The binder covers a largely hydrophobic helix on its target, a type II toxin-antitoxin system RelE/ParE family toxin from Parabacteroides. The patch extends into the loop after that helix and a stretch near the N-terminus, with charged residues around its rim.

Target sequence: MKEKDIVLLRRIVHTEEYDRFYSLLTPGAQKKIDWSLMLIESIQILSAKIVKKLVNTSFYELRVSQDNEYRIILFAIDKTNLLEAEKVLLLNGFVKKSTKDYKREIKKAEKLLNDYIDGNNK

The starting design is a helical minibinder of 63 residues: MRISSKKEKKIFVRAFREAVKEFKEKGLSAGDAAEAVKEILKKNGVDFSEEDIDLFEFFLAAQ

Predicted starting complex, target first:
Amino acid sequence: MKEKDIVLLRRIVHTEEYDRFYSLLTPGAQKKIDWSLMLIESIQILSAKIVKKLVNTSFYELRVSQDNEYRIILFAIDKTNLLEAEKVLLLNGFVKKSTKDYKREIKKAEKLLNDYIDGNNK
Amino acid sequence: MRISSKKEKKIFVRAFREAVKEFKEKGLSAGDAAEAVKEILKKNGVDFSEEDIDLFEFFLAAQ
């Protein structure tokens, strides 16, 4: 028997790269990410302290503090503004140790996005 | 995906949306609205940490 489904605002799509990152985290970090993703799916206005646009890119980051400072790069698939998006792609995650990590991880996110787009165009 | 995870998600989303409604309509502080979510989670046996409550408060304050 199906329970009555809740209506979500945003659908989250995972990449394999995100799933690999997530699988290596502690249960506590995984749980905190899960809470954050539930909020992204369900709540109209996102906290800029937790979900922040990355300047000079098409990406946002989800910020999760637990045993490490985790960052997950997000892309709004159907809109330019994440708040208006109905479909959000999770690309890569990383442990932030310095601001230098962003340049490397943004380049990785660009490749992951291009691969996703190319896969959908086949 | 565990059955308890799906049920916990429904409990959370409904509790949080109700807290957003009360925050906006009844003038609760973000802290009081976050405590309301916490109490519903406790009543339903949903585990959380105090750091999760801070996360909830940040999102409530943004509403």
């Amino acid at each position: 028997m199906k329970e009555k489904d809740i209506v979500l605002l945003r659908r989250i799509v995972h990449t394999e790269e995100y799933d690999r990152f997530y699988s290596l985290l502690t249960p506590g970090a995984q749980k905190k990410i899960d809470w954050s993703l539930m909020l992204i799916e369900s709540i109209q206005i996102l906290s800029a302290k937790i979900v922040k646009k990355l300047v000079n890119t098409s990406f946002y980051e989800l910020r999760v503090s637990q045993d490490n400072e985790y960052r997950i790069i997000l892309f709004a698939i159907d809109k330019t503004n994440l708040l208006e998006a109905e479909k959000v792609l999770l690309l890569n995650g990383f442990v932030k140790k310095s601001t230098k990590d962003y340049k490397r991880e943004i380049k990785k996110a660009e490749k992951l996005l291009n691969d996703y787009i190319d896969g959908n165009n086949k | 995906m565990r059955i308890s995870s799906k049920k916990e998600k429904k409990i959370f989303v409904r509790a949080f949306r109700e807290a957003v409604k009360e925050f906006k309509e009844k003038g609760l502080s973000a802290g009081d609205a976050a405590e309301a979510v916490k109490e519903i989670l406790k009543k339903n046996g949903v585990d959380f940490s105090e750091e999760d409550i801070d996360l909830f408060e940040f999102f409530l304050a943004a509403q």

Its first and third helices lie against target W35, M38, L39 and I50. All structures here, and all verdicts on binding, are computed rather than measured. Each mutant is made from the best design so far, called the baseline, and compared with it.

A colleague expects E8A/L41E/D52E to bind more poorly than the starting design. Is that so?

Prediction: Yes, far more poorly. In the baseline, binder E8 forms a salt bridge with target K31, while binder L41 and D52 rest against target W35, with D52 also hydrogen bonding to it. The mutant has no reliable modelled placement. Burying charge beside the tryptophan may hurt, but no one mutation can be blamed.

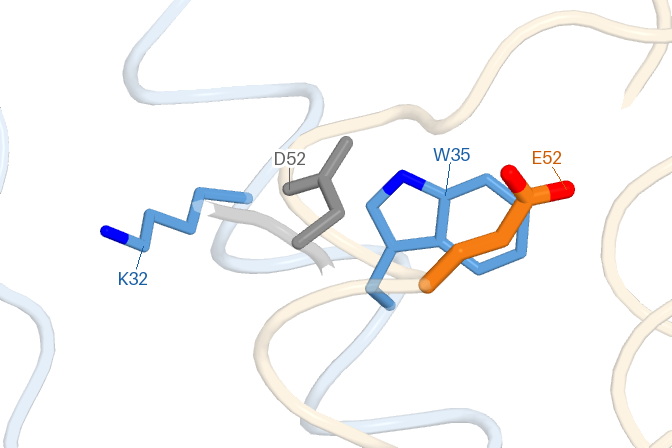
D52E near target K32 and W35, with the mutant laid onto the earlier pose (old side chain gray, new orange, target residues blue). Throughout, dashed lines are the polar contacts of just the one model drawn; some don't hold up in repeat predictions, and the text doesn't count them.

Does R17Q/D52L/L55F cost any predicted binding?

Prediction: No, it gains binding and becomes the baseline. In helix 1, Q17 keeps the arginine's hydrogen bonds to the backbone of target V7 and S42. In helix 3, L52 lies against target W35 without the old hydrogen bond, and F55 meets target W35, S36, L39 and I50, as the leucine did. More nonpolar surface plausibly suits this patch, though the binder also shifts position and the credit cannot be divided.

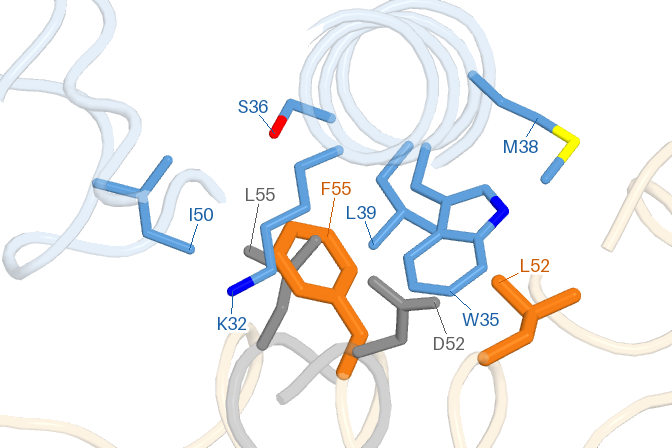
L55F and D52L with target K32, W35, S36, M38, L39 and I50.

Would you expect A62S to help the binder engage the target?

Prediction: Yes, it should help, and it is carried forward. At the end of helix 3, alanine only grazes target K49. Serine settles against it, hydrogen bonds to target S47, and makes a backbone-to-backbone hydrogen bond with target A48. Binder F59 loses a backbone hydrogen bond to target S47, but the small hydroxyl group seems to repay that.

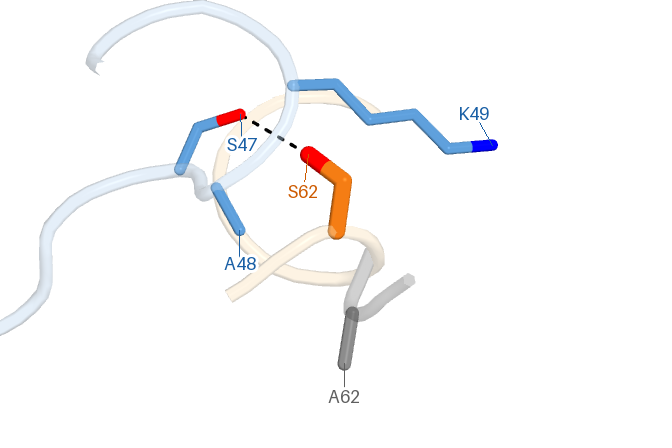
A62S beside target S47, A48 and K49.

Is it true that K9Q/L52D/S62A would be expected to impair recognition?

Prediction: True, severely, and no convincing complex emerges. The mutant removes the charge that pairs binder K9 with target E41, returns an aspartate to the spot beside target W35, and deletes the hydroxyl that bonds to target S47. Any of these could contribute.

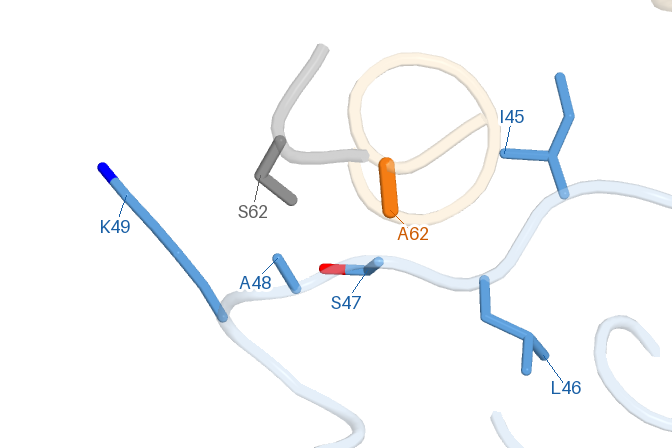
S62A near target I45 through K49, with the mutant laid onto the earlier pose.

Is a colleague justified in expecting I3L/F56L/F59S to bind more weakly than the baseline?

Prediction: Yes, much more weakly. In helix 3, F59 nestles among target L39, I43, L46, S47 and I50, a site that serine hardly reaches. L56 only brushes target L39, where F56 sat firmly, and L3, in the binder's opening loop, lets go of target M38. Lost hydrophobic packing is the likely cause.

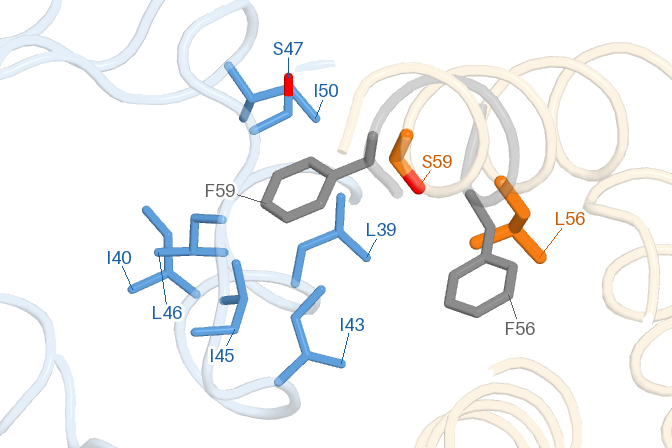
F59S and F56L with target L39, I43, L46, S47 and I50.

Is there a predicted price for F16L/F59N/S62I?

Prediction: Yes, a large loss of binding. In helix 1, L16 keeps target L39 but loses target M38. N59 hydrogen bonds to the backbone of target I45 and S47, yet gives up much of the ring's hydrophobic contact. I62 touches target S47 without serine's hydrogen bonds. The new polar contacts apparently cannot cover these losses.

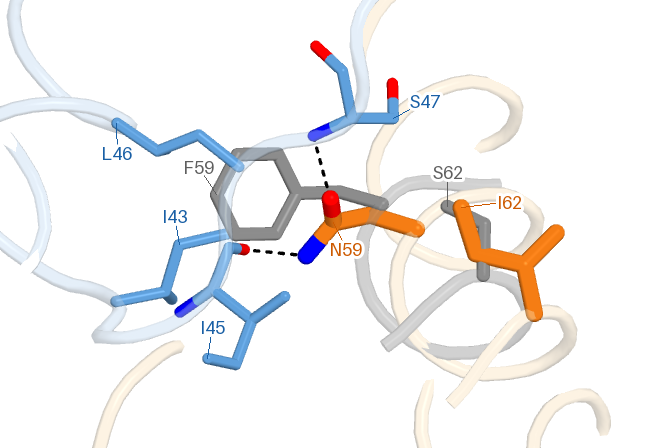
F59N and S62I near target I43, I45, L46 and S47, with the old binder laid onto the new pose.

Should we expect M1I/Q17I to improve engagement?

Prediction: No, it should hinder it greatly. I1 loses the backbone hydrogen bond that binder M1 makes to target W35. I17 leans on target S42, but its hydrocarbon side chain cannot replace glutamine's hydrogen bonds to the backbone of target V7 and S42, which may leave those groups without partners.

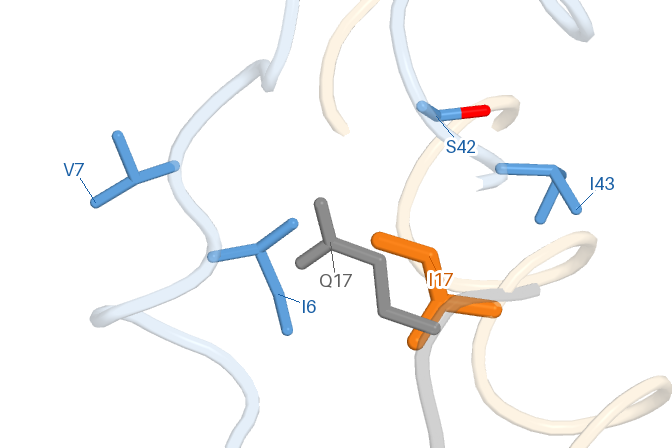
Q17I among target I6, V7, S42 and I43.

K24Y/F55L/L60G would impair modelled recognition: true or false?

Prediction: True, by a wide margin, with no dependable binding arrangement. In the baseline, binder K24 and L60 both contact target I45, and F55 covers target W35, S36, L39 and I50. The smaller residues at 55 and 60 probably thin this packing, and glycine may also loosen helix 3.

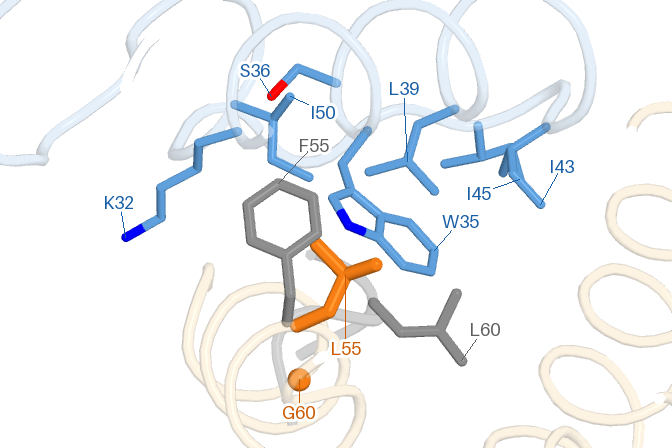
F55L and L60G with target W35, S36, L39, I45 and I50.

A colleague predicts weaker binding for K24Y/L52F. Do you agree?

Prediction: Yes, it is weaker. F52 reaches target M38 as well as W35, but Y24, in helix 1, only skims target I45, which the lysine lay against. Binder V20, F23 and L60 lose I45 too. That loss seems to outweigh the gains, including new hydrogen bonds from binder Q63 to the target backbone.

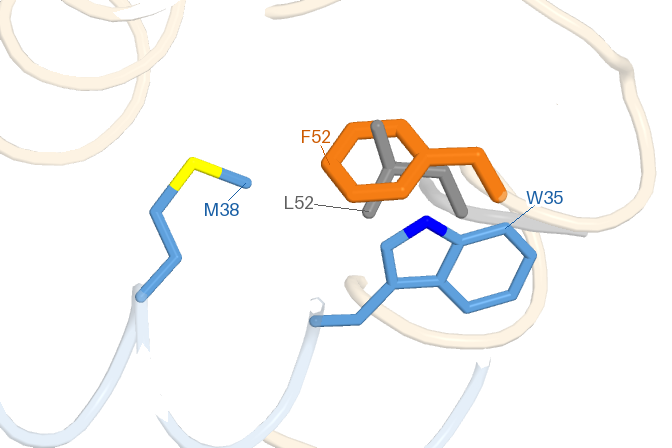
L52F beside target W35 and M38.

Does F16Y cost us anything in computed binding?

Prediction: Yes, a great deal. Tyrosine still contacts target M38 and L39, but further along helix 1, V20, F23 and K24 all lose their packing against target I45. The only addition is a hydroxyl, which suggests that this site tolerates extra length or polarity poorly.

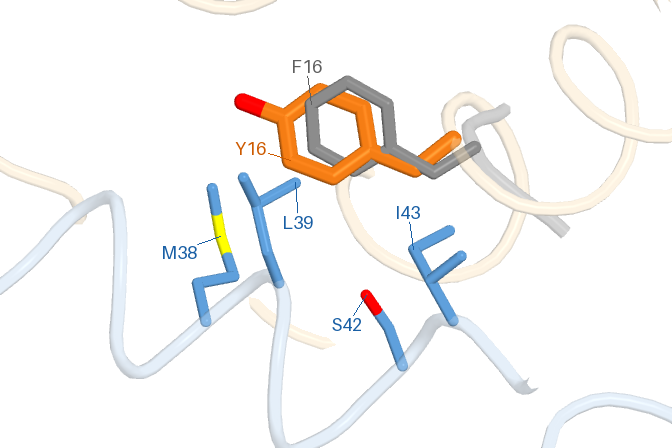
F16Y with target M38, L39, S42 and I43.

Would you expect K9F/Q17E to strengthen engagement?

Prediction: No, it should weaken it sharply, and the mutant's position on the target is uncertain. Phenylalanine cannot keep binder K9's salt bridge to target E41. Glutamate resembles Q17 in shape but cannot donate hydrogen bonds, so it is probably a poor partner for the backbone of target V7 and S42.

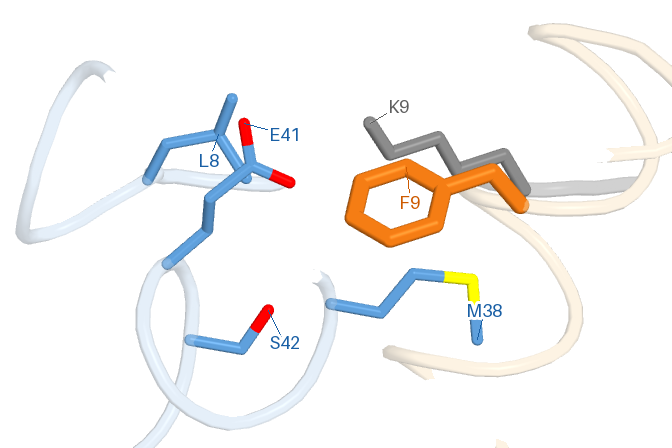
K9F near target L8, M38, E41 and S42.

Suppose someone predicts that F23H impairs recognition. True?

Prediction: True, and heavily. F23, in helix 1, rests against target I45, whereas histidine finds no lasting contact. Binder V20 and K24 come off I45 as well. The smaller, more polar ring appears to be a poor cover for this isoleucine.

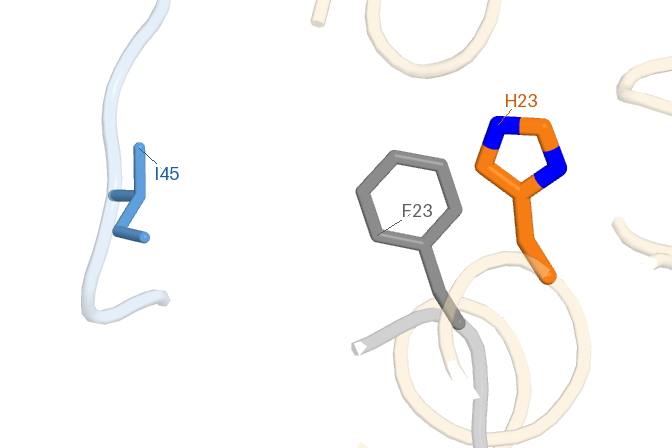
F23H beside target I45.

Would you side with a colleague who expects F16W to bind more poorly?

Prediction: Yes, it is far poorer. Tryptophan keeps target M38 and L39 and adds target W35, yet binder V20, F23 and K24 again lose target I45. As with tyrosine, a larger ring may keep helix 1 from seating along its length.

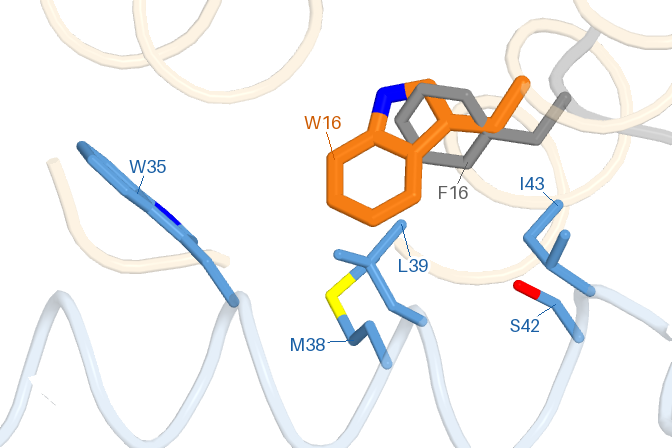
F16W among target W35, M38, L39, S42 and I43.

Does K10S/S49D sacrifice any predicted binding?

Prediction: Yes, a lot. In the loop before helix 3, D49 swaps serine's glancing contact with target W35 for a salt bridge to target K31. In helix 1, however, S10 scarcely reaches target I6, which the lysine lay against, and V20, F23 and K24 lose target I45. The local contacts do not explain that distant change.

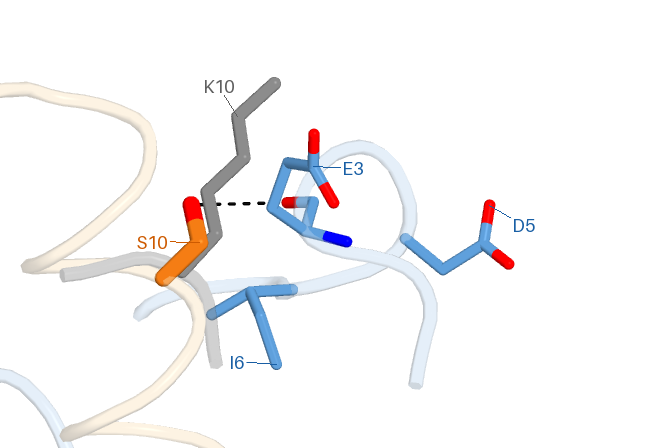
K10S near target E3, D5 and I6.

Would you predict that M1S/S49E helps engagement?

Prediction: Yes, it should, and this mutant becomes the baseline. E49 both lies along target K31 and forms a salt bridge with it, while binder E51 gains a salt bridge to target K32. S1 drops the backbone hydrogen bond to target W35, so that bond looks dispensable. Glutamate's reach may suit K31 better than aspartate's, but neither is tried alone.

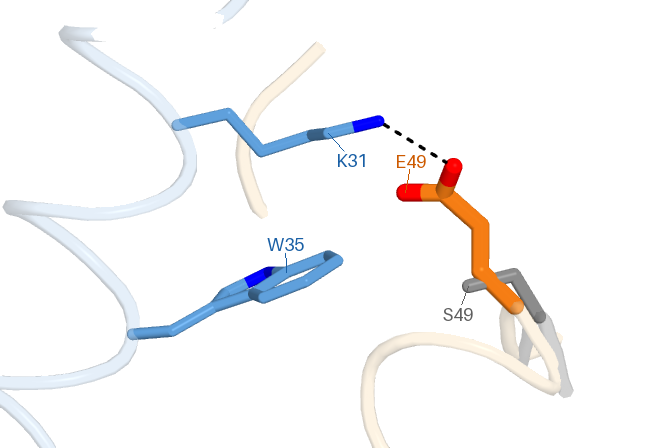
S49E with target K31 and W35.

True or false: K10L/F16Q is expected to impair recognition?

Prediction: True, markedly. L10 still contacts target I6 but loses the salt bridge that binder K10 makes to target D5 in this baseline. Q16 trades the ring's packing against target M38 and L39 for a hydrogen bond to target S42, probably a poor exchange on a nonpolar surface. Binder V20 and F23 also leave target I45.

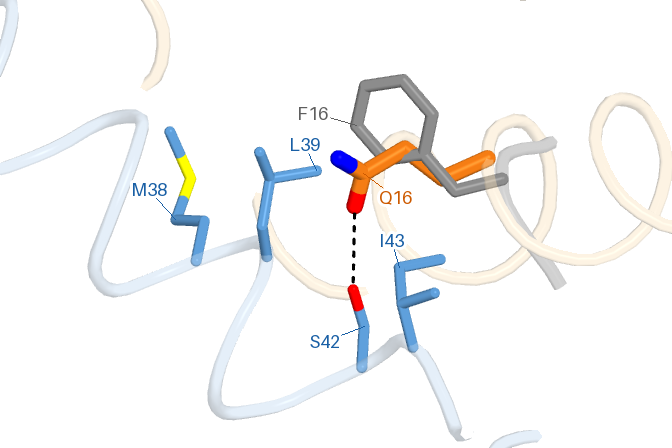
F16Q beside target M38, L39, S42 and I43.

A colleague expects K10L/R14A/F16Q to bind less well than the baseline. Is that fair?

Prediction: Yes, far less well. Binder K10 and R14 both pair with target D5, whereas L10 lies against target E3 and I6, and A14 hardly meets I6. Q16 again bonds to target S42 in place of the hydrophobic contacts. The binder shifts, bringing its F12 and V46 onto target W35, apparently without making up the difference.

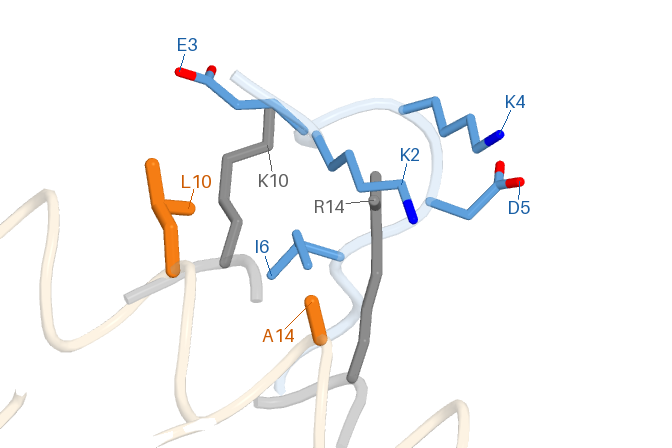
K10L and R14A alongside target K2 through I6.

Does I3Y/F16Q/I53V carry a cost in modelled binding?

Prediction: Yes, a large one, and no trustworthy complex is found. In the baseline, binder I3 and F16 share target M38, and F16 also meets target L39, while binder I53 in helix 3 has no stable target contact. F16Q is a plausible culprit given the other results at that position, though it is not isolated here.

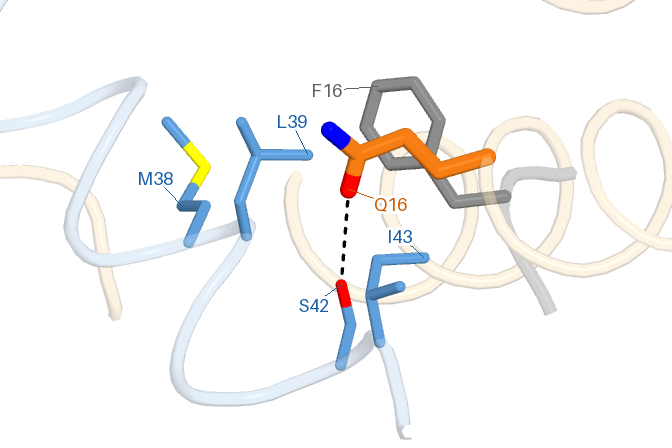
F16Q with target M38, L39, S42 and I43.

The best design overall carries M1S/R17Q/S49E/D52L/L55F/A62S. It is predicted to bind far better than the start, with a confidently modelled interface.

Final sequence: SRISSKKEKKIFVRAFQEAVKEFKEKGLSAGDAAEAVKEILKKNGVDFEEELIDFFEFFLASQ

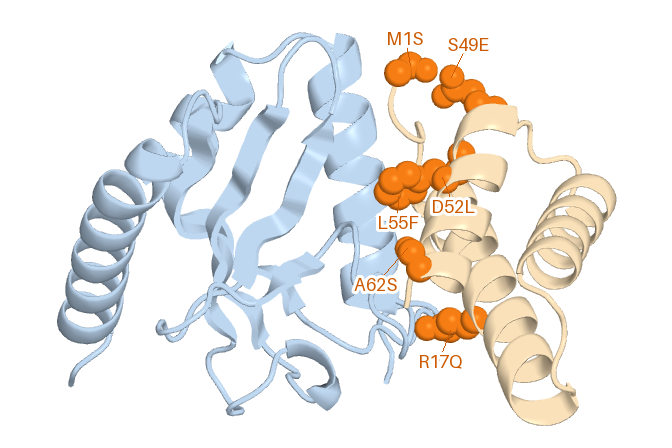
The whole final complex, with the target pale blue, the binder pale orange and side chains that differ from the start as orange spheres.

The predictions favor a binder with a closely fitted hydrophobic center. Binder L52 and F55 cover target W35, F16 lies on target M38 and L39, and F59 fills the site lined by target L39, I43, L46 and I50. Binder V20, F23, K24 and L60 surround target I45, and packing there is lost in many of the mutants predicted to be weaker. Single mutations give the clearest support for phenylalanine at 16 and 23.

Around that center, the predictions favor well-matched polar groups. Serine at binder position 62, bonding to the target loop at S47 and A48, is the one gain shown in isolation. Combined mutations suggest a hydrogen bond donor such as glutamine at 17, positive side chains at 9, 10 and 14 facing target E41 and D5, and glutamate at 49 facing target K31.

The predictions argue against larger or more polar residues at binder position 16, histidine at 23, small or polar residues at 59, and probably acidic residues against target W35. They also warn against giving up hydrophobic packing to gain a hydrogen bond or salt bridge.